# Design review: a nanobody against dynein light chain Tctex-type 1

Target, dynein light chain Tctex-type 1 from Rhabditidae: MALPEEEVQMIIKQVLDEVVGVNSEYTHKDSVQWNQKTVEGIAKKLVAAGKPYKYIVTSSFLQVSSGSGLNVSTISYWNKLTDTSYMYRWETKTMLAIVYVFAVAI

Starting nanobody (VHH): QVQLQESGGGLVQPGGSLRLSCAASGLTISRYTLSWYRQAPGKERELVATTLRSTGETQYADSVKGRFTISRDNAKNTVSLQMNSLKPEDTAVYYCNLFSLSDEPEGDYWGQGTQVTVSS

The predicted pose of the binder on its target:
């Protein structure tokens, strides 16, 4: 079975805290590095669980400002009995990060 | 040489308490996010509790919330798990984990585990 949602959300939060931290201020240059380290760190933790799954991990960082909107849509054609996705919204005073994890059974 | 050694496991009756400890040598735990995982026989390993490096915020699996408390002692270089109101389903080998992606010692370190058995 895929990892419980609560465990995946704990992992995502751990990685974002390690890579970025809640007190960091957004710069575009930093966000490029943060995104890369975030998806790599999450994938490492998920793979370490040793389950027979493939993972697709995405992370998007947005600087918080008035008048900004973000809409994200996903669609998956898969085996809904075994395959699942997870979403985590991470917010600080200056930033929003949206993380998706797709777990597809091997 | 990095070593993580768990202790405090054992046999306990349902409703009882245990305190697990993980002593680290060869590294400084203040540089790491600290977690406890467990693995029951025939089951996959699961994350139980975490204390975050940067904020000290704690996270718990729903199955243990209100019963387990993770804590760190940077002076003694140890992380602990206080387990109260133990249930048979808490029976597992418990592992400590130290994790960091920072530019300072990056790593993902695991102890050898300590057995917790909850039965009458």
């Amino acid at each position: 079975m895929a990892l419980p949602e609560e465990e995946v959300q704990m992992i995502i939060k751990q990685v974002l805290d390690e890579v970025v931290g809640v007190n960091s201020e957004y710069t575009h240059k930093d966000s490029v590095q943060w995104n890369q380290k975030t998806v790599e760190g999450i994938a490492k933790k998920l793979v370490a669980a040793g389950k027979p799954y493939k993972y697709i991990v995405t992370s998007s960082f947005l600087q918080v400002s008035s008048g900004s909107g973000l809409n994200v849509s996903t669609i998956s054609y898969w085996n809904k009995l075994t395959d699942t996705s997870y979403m985590y919204r991470w917010e600080t005073k200056t930033m929003l990060a949206i993380v998706y994890v797709f777990a597809v059974a091997i | 040489q990095v070593q993580l050694q768990e202790s405090g496991g054992g046999l306990v009756q349902p409703g009882g308490s245990l305190r697990l400890s993980c002593a680290a040598s060869g590294l400084t735990i203040s540089r790491y996010t600290l977690s406890w995982y467990r693995q029951a026989p025939g089951k996959e390993r699961e994350l139980v509790a975490t204390t975050l490096r940067s904020t000290g915020e704690t996270q718990y699996a729903d199955s243990v919330k209100g019963r387990f408390t993770i804590s760190r002692d940077n002076a003694k270089n140890t992380v602990s798990l206080q387990m109260n109101s133990l249930k048979p389903e808490d029976t597992a080998v418990y592992y400590c984990n130290l994790f960091s992606l920072s530019d300072e010692p990056e790593g993902d370190y695991w102890g050898q585990g300590t057995q917790v058995t909850v039965s009458s």

The site is mostly helical. One target helix presents M10, K13, Q14, D17 and E18, largely to the binder's CDR2, and leads into a loop containing G21 and V22. Another presents K37, K44 and K45 to CDR3. Numbering is sequential along each chain and follows no antibody scheme. All structures and binding effects here are computed, not measured, and may be mistaken.

## CDR2 and CDR3 across the two helices

Adding L52Q and F99A to the starting design, the first baseline, should make binding much weaker. Binder L52, in CDR2, lies against target Q14 and D17, while F99, in CDR3, rests on target K45. The mutant has no reliable bound structure. Both substitutions remove nonpolar surface, and either could be responsible.

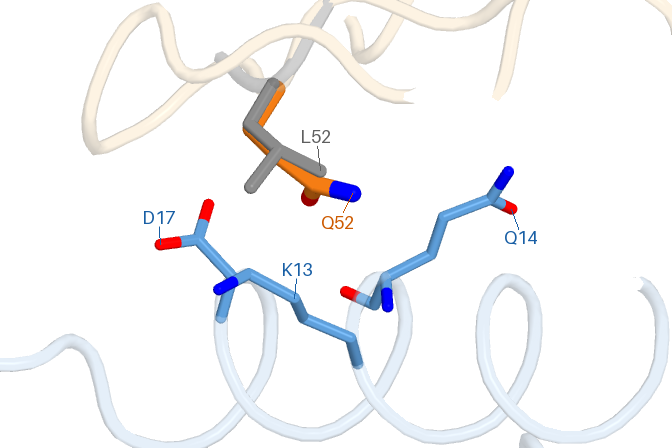
L52Q laid onto the baseline pose near target K13, Q14 and D17, with the old side chain gray, the new one orange and target residues blue. The close-ups each come from a single predicted structure, whose polar contacts are dashed; the text counts only contacts that most of the models share.

Binding after L52Y alone is predicted to be far weaker. The binder can no longer be placed with confidence, which suggests that the leucine's seat on target Q14 and D17 does not suit a larger, rigid ring.

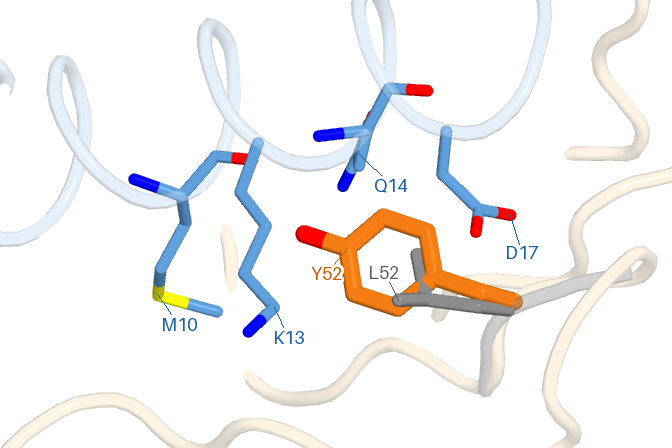
L52Y laid onto the baseline pose near target M10, K13, Q14 and D17.

For T55S, in CDR2, the computed call is better. Threonine only grazes target D17 and V22. Serine hydrogen-bonds to D17, including through its backbone, and settles against V22, while binder S54 also closes onto D17. Dropping the methyl group may let the loop sit closer. T55S joins the baseline.

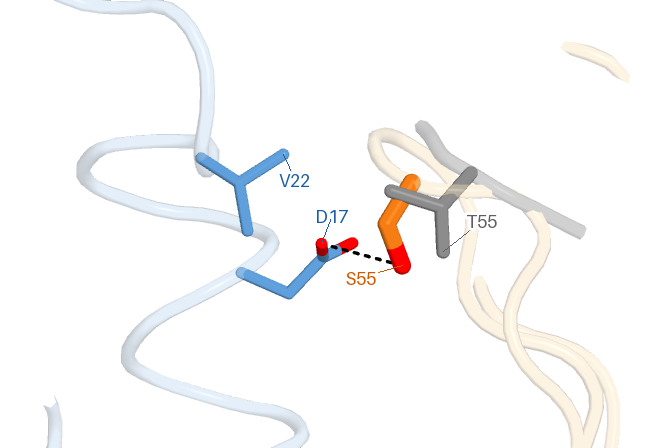
T55S with target D17 and V22.

With F99E and L101N, affinity will probably fall sharply. In the baseline, binder F99 meets target K45, and L101 covers target E18 and G41, with a backbone hydrogen bond to E18. No dependable pose emerges for the mutant. This part of CDR3 may need nonpolar side chains, though the two effects cannot be separated.

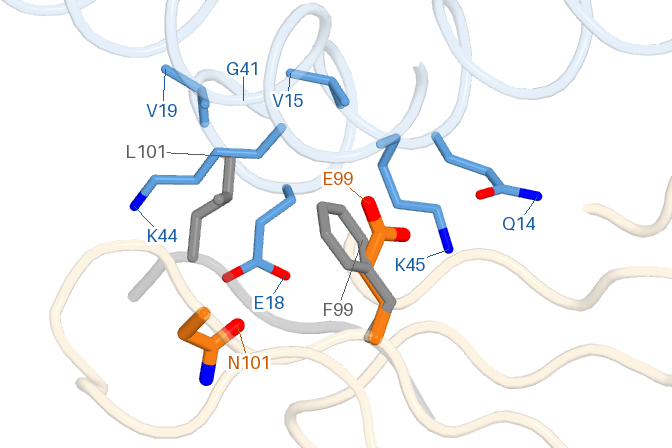
F99E and L101N laid onto the baseline pose near target V15, E18, G41 and K45.

## The CDR2 tip at target D17 and E18

Assessed computationally, R53D greatly underperforms the baseline. Binder R53 lies along target E18, forms a salt bridge with it and hydrogen-bonds to its backbone, while its own backbone bonds to target D17. The mutant's placement is uncertain, plausibly because aspartate is short and brings negative charge to an acidic patch.

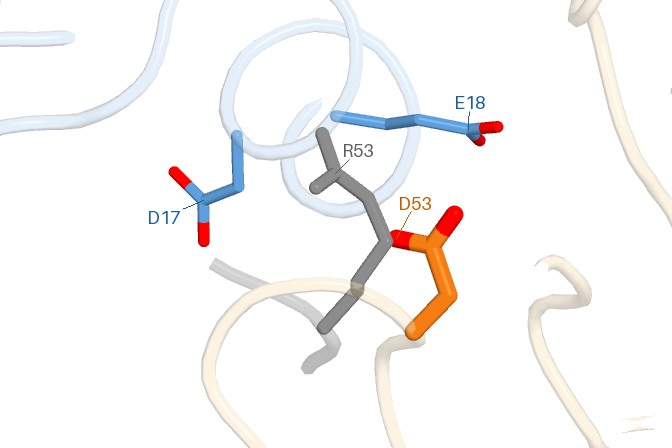
R53D with target D17 and E18.

Relative to the baseline, R53Y makes a much poorer predicted binder, without a trustworthy pose. Tyrosine offers bulk and a hydroxyl but cannot replace the salt bridge to target E18. Avoiding negative charge is apparently not enough: arginine's positive charge or flexible reach seems to matter.

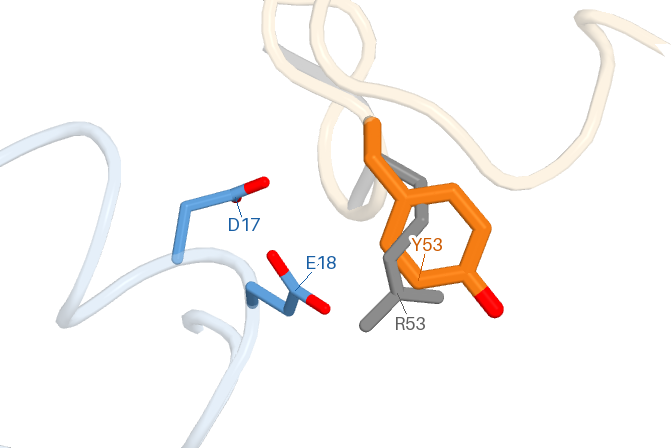
R53Y with target D17 and E18.

## CDR1, CDR3 and the target's lysines

Introducing S35R and F99T should weaken binding greatly. Binder S35, in CDR1, only brushes target Q14, and F99 leans on target K45. The mutant's contacts are unresolved. Arginine may crowd the interface, threonine may cover too little of the lysine, or both.

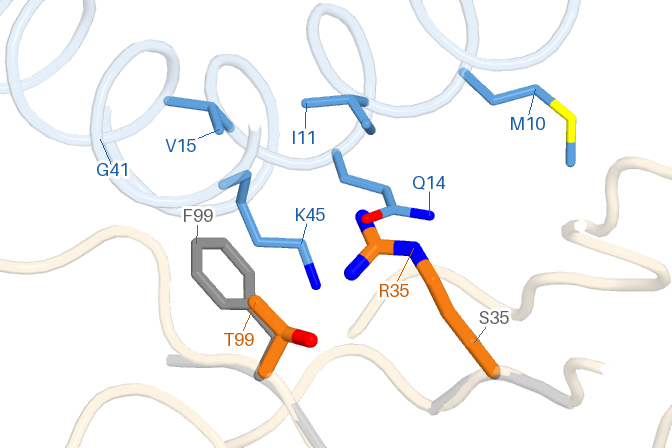
S35R and F99T laid onto the baseline pose near target I11, Q14, V15 and K45.

After S100H and L101F, modelled binding is far weaker. Binder S100 makes marginal contact with target E18, whereas L101 fits against E18 and G41. No convincing complex results. Adjacent rings may be too bulky here, but neither is tested alone.

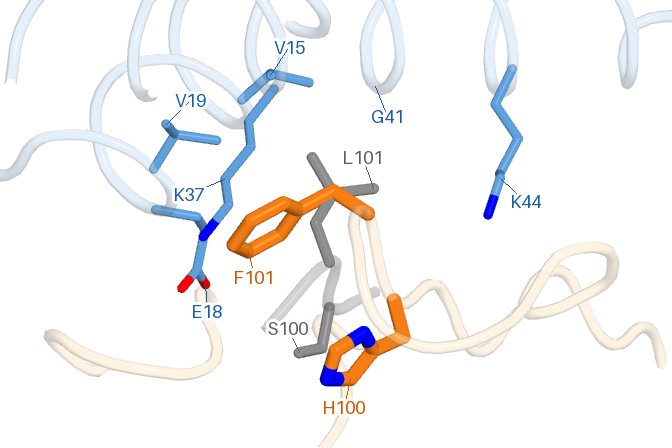
S100H and L101F with target V15, E18, V19 and G41.

The predicted call on D108F, in CDR3, is worse. The ring lies against target K44, K45 and A48 but gives up the aspartate's salt bridge to K45. Binder E106 also trades its salt bridge with K44 for a backbone hydrogen bond. On this lysine-rich helix, extra packing seems not to repay the lost charge pairs.

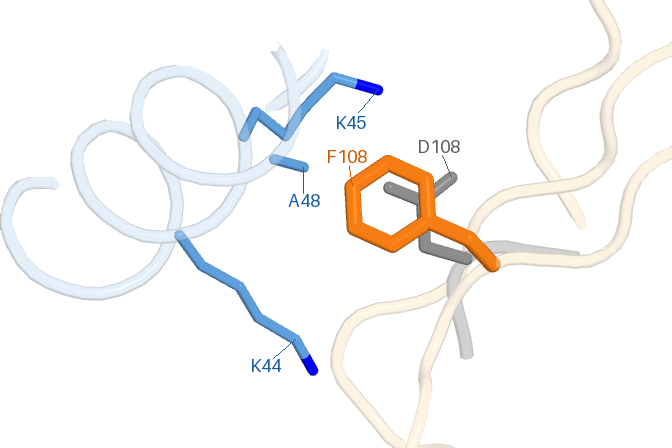
D108F with target K44, K45 and A48.

With E57W, in CDR2, affinity is expected to drop steeply. Binder E57 forms a salt bridge with target K13, and the mutant has no credible pose. The lost charge is a likely cause, and tryptophan's size may add to it.

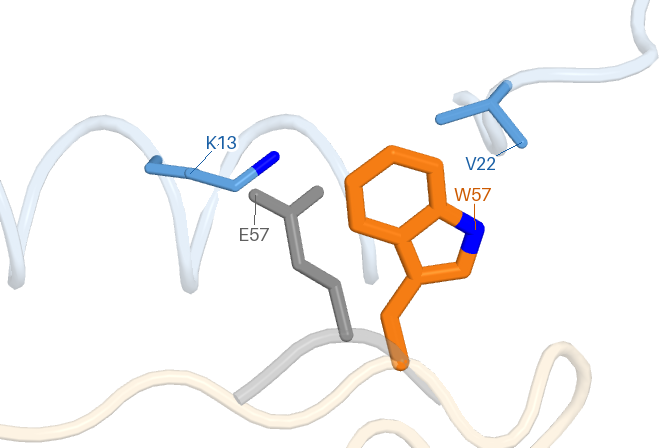
E57W with target K13 and V22.

## The central helix and its adjoining loop

In the modelling, the mutant carrying L52N and F99Y falls far below the baseline. Binder L52 spans target K13, Q14 and D17 in the baseline, and F99 meets target K45. The replacements cannot be positioned reliably. Both add polarity at packing positions, a possible cost at either.

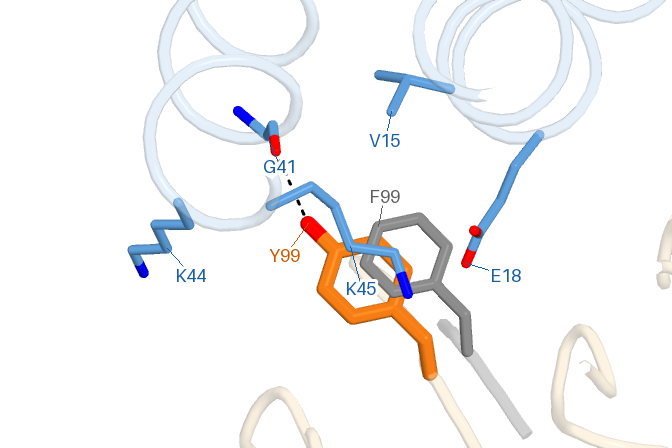
F99Y with target V15, E18, G41, K44 and K45.

Compared with the baseline, S54V makes a roughly equivalent predicted binder. Valine keeps serine's backbone hydrogen bond and packing with target D17, so the hydroxyl at this CDR2 position appears dispensable. The substitution is not carried forward.

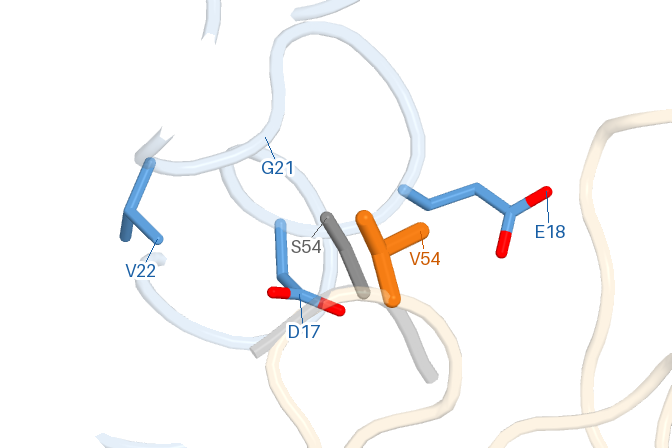
S54V with target D17, E18, G21 and V22.

Adding S54R should make binding much tighter. Arginine retains the contacts with target D17, extends over E18 and G21, and hydrogen-bonds to the backbones of E18 and V20. Carbonyls at the C-terminal end of a helix often lack partners, which probably makes a long, positive hydrogen-bond donor a good match. The baseline now carries S54R and T55S.

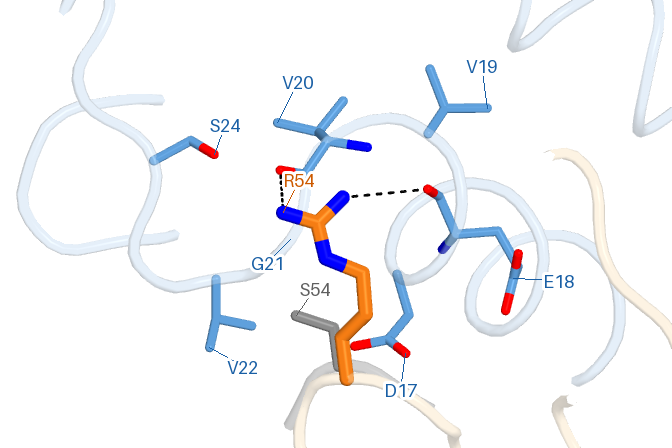
S54R with target D17, E18, V20 and G21.

Binding after L52A is predicted to be far weaker. Alanine is too short to reproduce leucine's contact with target K13, Q14 and D17, and the bound arrangement becomes uncertain. Together with L52Y, this suggests a need for a medium-sized nonpolar side chain.

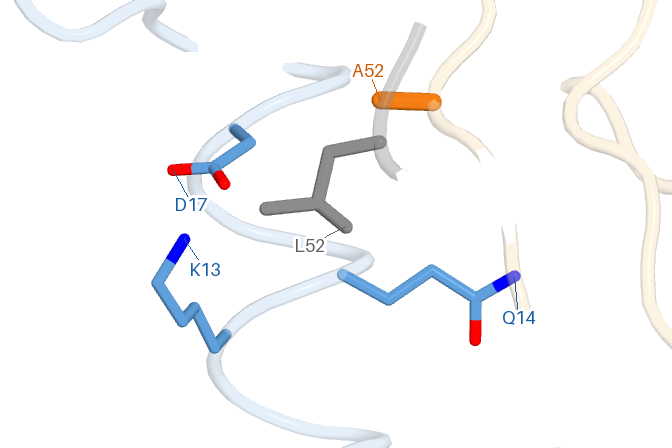
L52A with target K13, Q14 and D17.

For Q59R with S100R, the computed call is far worse. In CDR2, R59 still lies on target M10 and K13, but it loses glutamine's hydrogen bond to the M10 backbone and puts positive charge beside K13. In CDR3, S100 hydrogen-bonds to target E18 in this baseline, whereas R100 hardly meets it. Either change could outweigh the gains elsewhere, which include a hydrogen bond from binder S35 to target Q14.

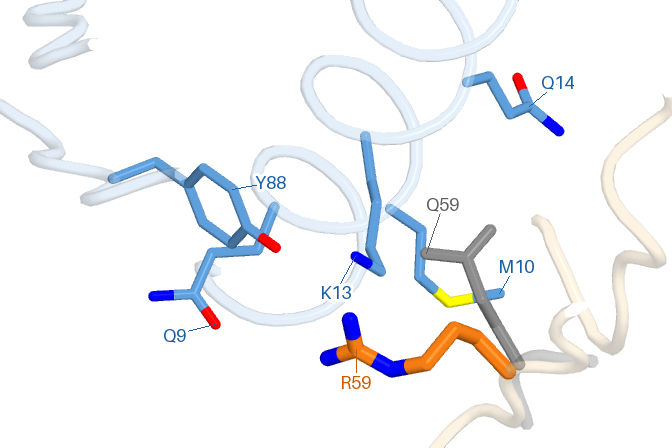
Q59R with target Q9, M10, K13 and Q14.

With R54Y and S100R, affinity will probably decrease greatly. Binder Y54 stays on target D17 and E18 but lacks arginine's bonds to the target backbone, and R100 again forfeits the hydrogen bond to E18. Binder T33 also loses its bond to E18, and L101 its packing on target V15 and G41. S100R is common to this mutant and the previous one, making it suspect, but it is not isolated.

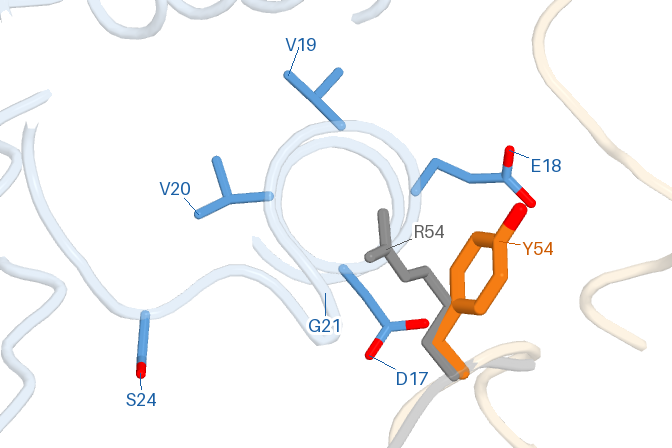
R54Y with target D17, E18, V20 and G21.

## CDR3 and CDR2 around target E18

Assessed alone, F99E is predicted to underperform the baseline by a wide margin. Binder F99 now sits against target V15, E18 and K45, and the mutant yields no reliable pose. Glutamate could in principle pair with K45, but placing it beside nonpolar V15 and acidic E18 probably costs more.

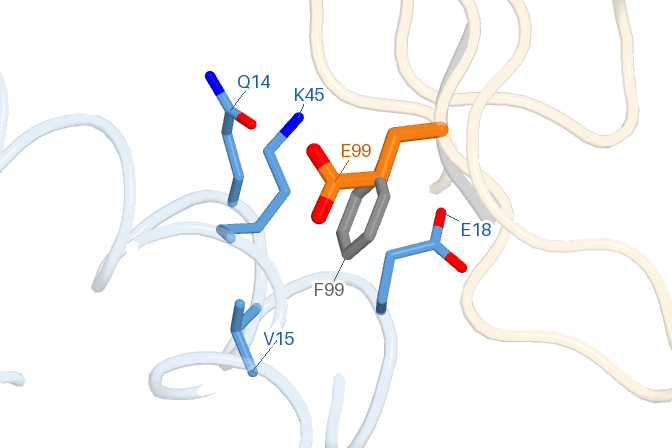
F99E laid onto the baseline pose near target Q14, V15, E18 and K45.

Relative to the baseline, F99L with P105T makes a better predicted binder. Binder L99 only skims target Q14, E18 and K45, and CDR3 position 105 has no lasting target contact before or after. Elsewhere, binder T33 gains packing and a backbone hydrogen bond with target E18, and S35 bonds to target Q14, although L101 leaves target G41. The smaller leucine may let CDR1 approach, or removing proline may relax CDR3. Neither can be credited alone, and both join the baseline.

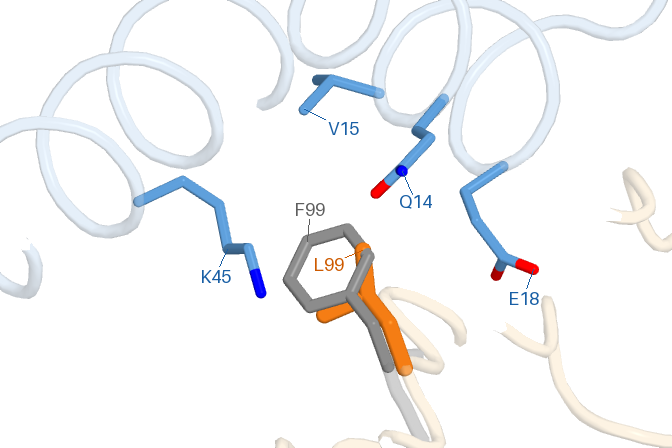
F99L with target Q14, V15, E18 and K45.

Adding R54L and the reversion L99F should make binding much weaker. Binder L54 keeps contact with target D17 and G21, but its side chain cannot bond to the E18 and V20 backbones. Binder F99 regains target V15, E18 and K45, and L101 regains target G41. The restored packing seems not to offset the lost hydrogen bonds, and the reversion may carry its own cost.

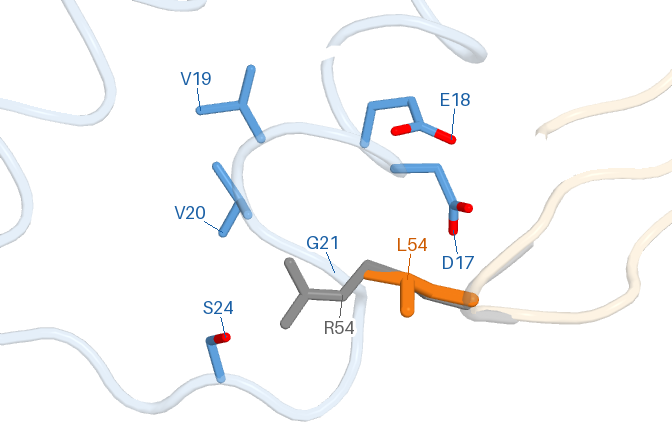
R54L with target D17, E18, V20 and G21.

## The interface as a whole

The best design carries S54R, T55S, F99L and P105T. It has a confidently modelled interface and is predicted to bind far better than the start.

Its sequence: QVQLQESGGGLVQPGGSLRLSCAASGLTISRYTLSWYRQAPGKERELVATTLRRSGETQYADSVKGRFTISRDNAKNTVSLQMNSLKPEDTAVYYCNLLSLSDETEGDYWGQGTQVTVSS

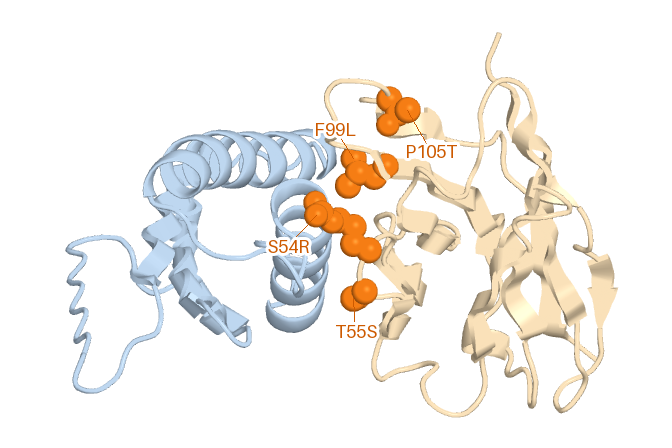
The final complex, with the target pale blue, the binder pale orange and side chains that differ from the start as orange spheres.

The predictions favor a binder built around target D17, E18 and the end of their helix. In CDR2, that means arginine at 53 for the salt bridge, arginine at 54 to reach the target backbone, a small serine at 55 and leucine at 52. Farther out, they favor acidic side chains facing lysines, with binder E57 at target K13 and binder D108 at target K45.

In CDR3, the favored combination is leucine at 99 with threonine at 105, keeping S100 and L101. That evidence comes from paired substitutions, as does the case for keeping binder Q59 neutral beside target K13. The predictions argue against acidic residues at binder positions 53 and 99, much smaller or larger side chains at 52, and trading salt bridges for aromatic bulk.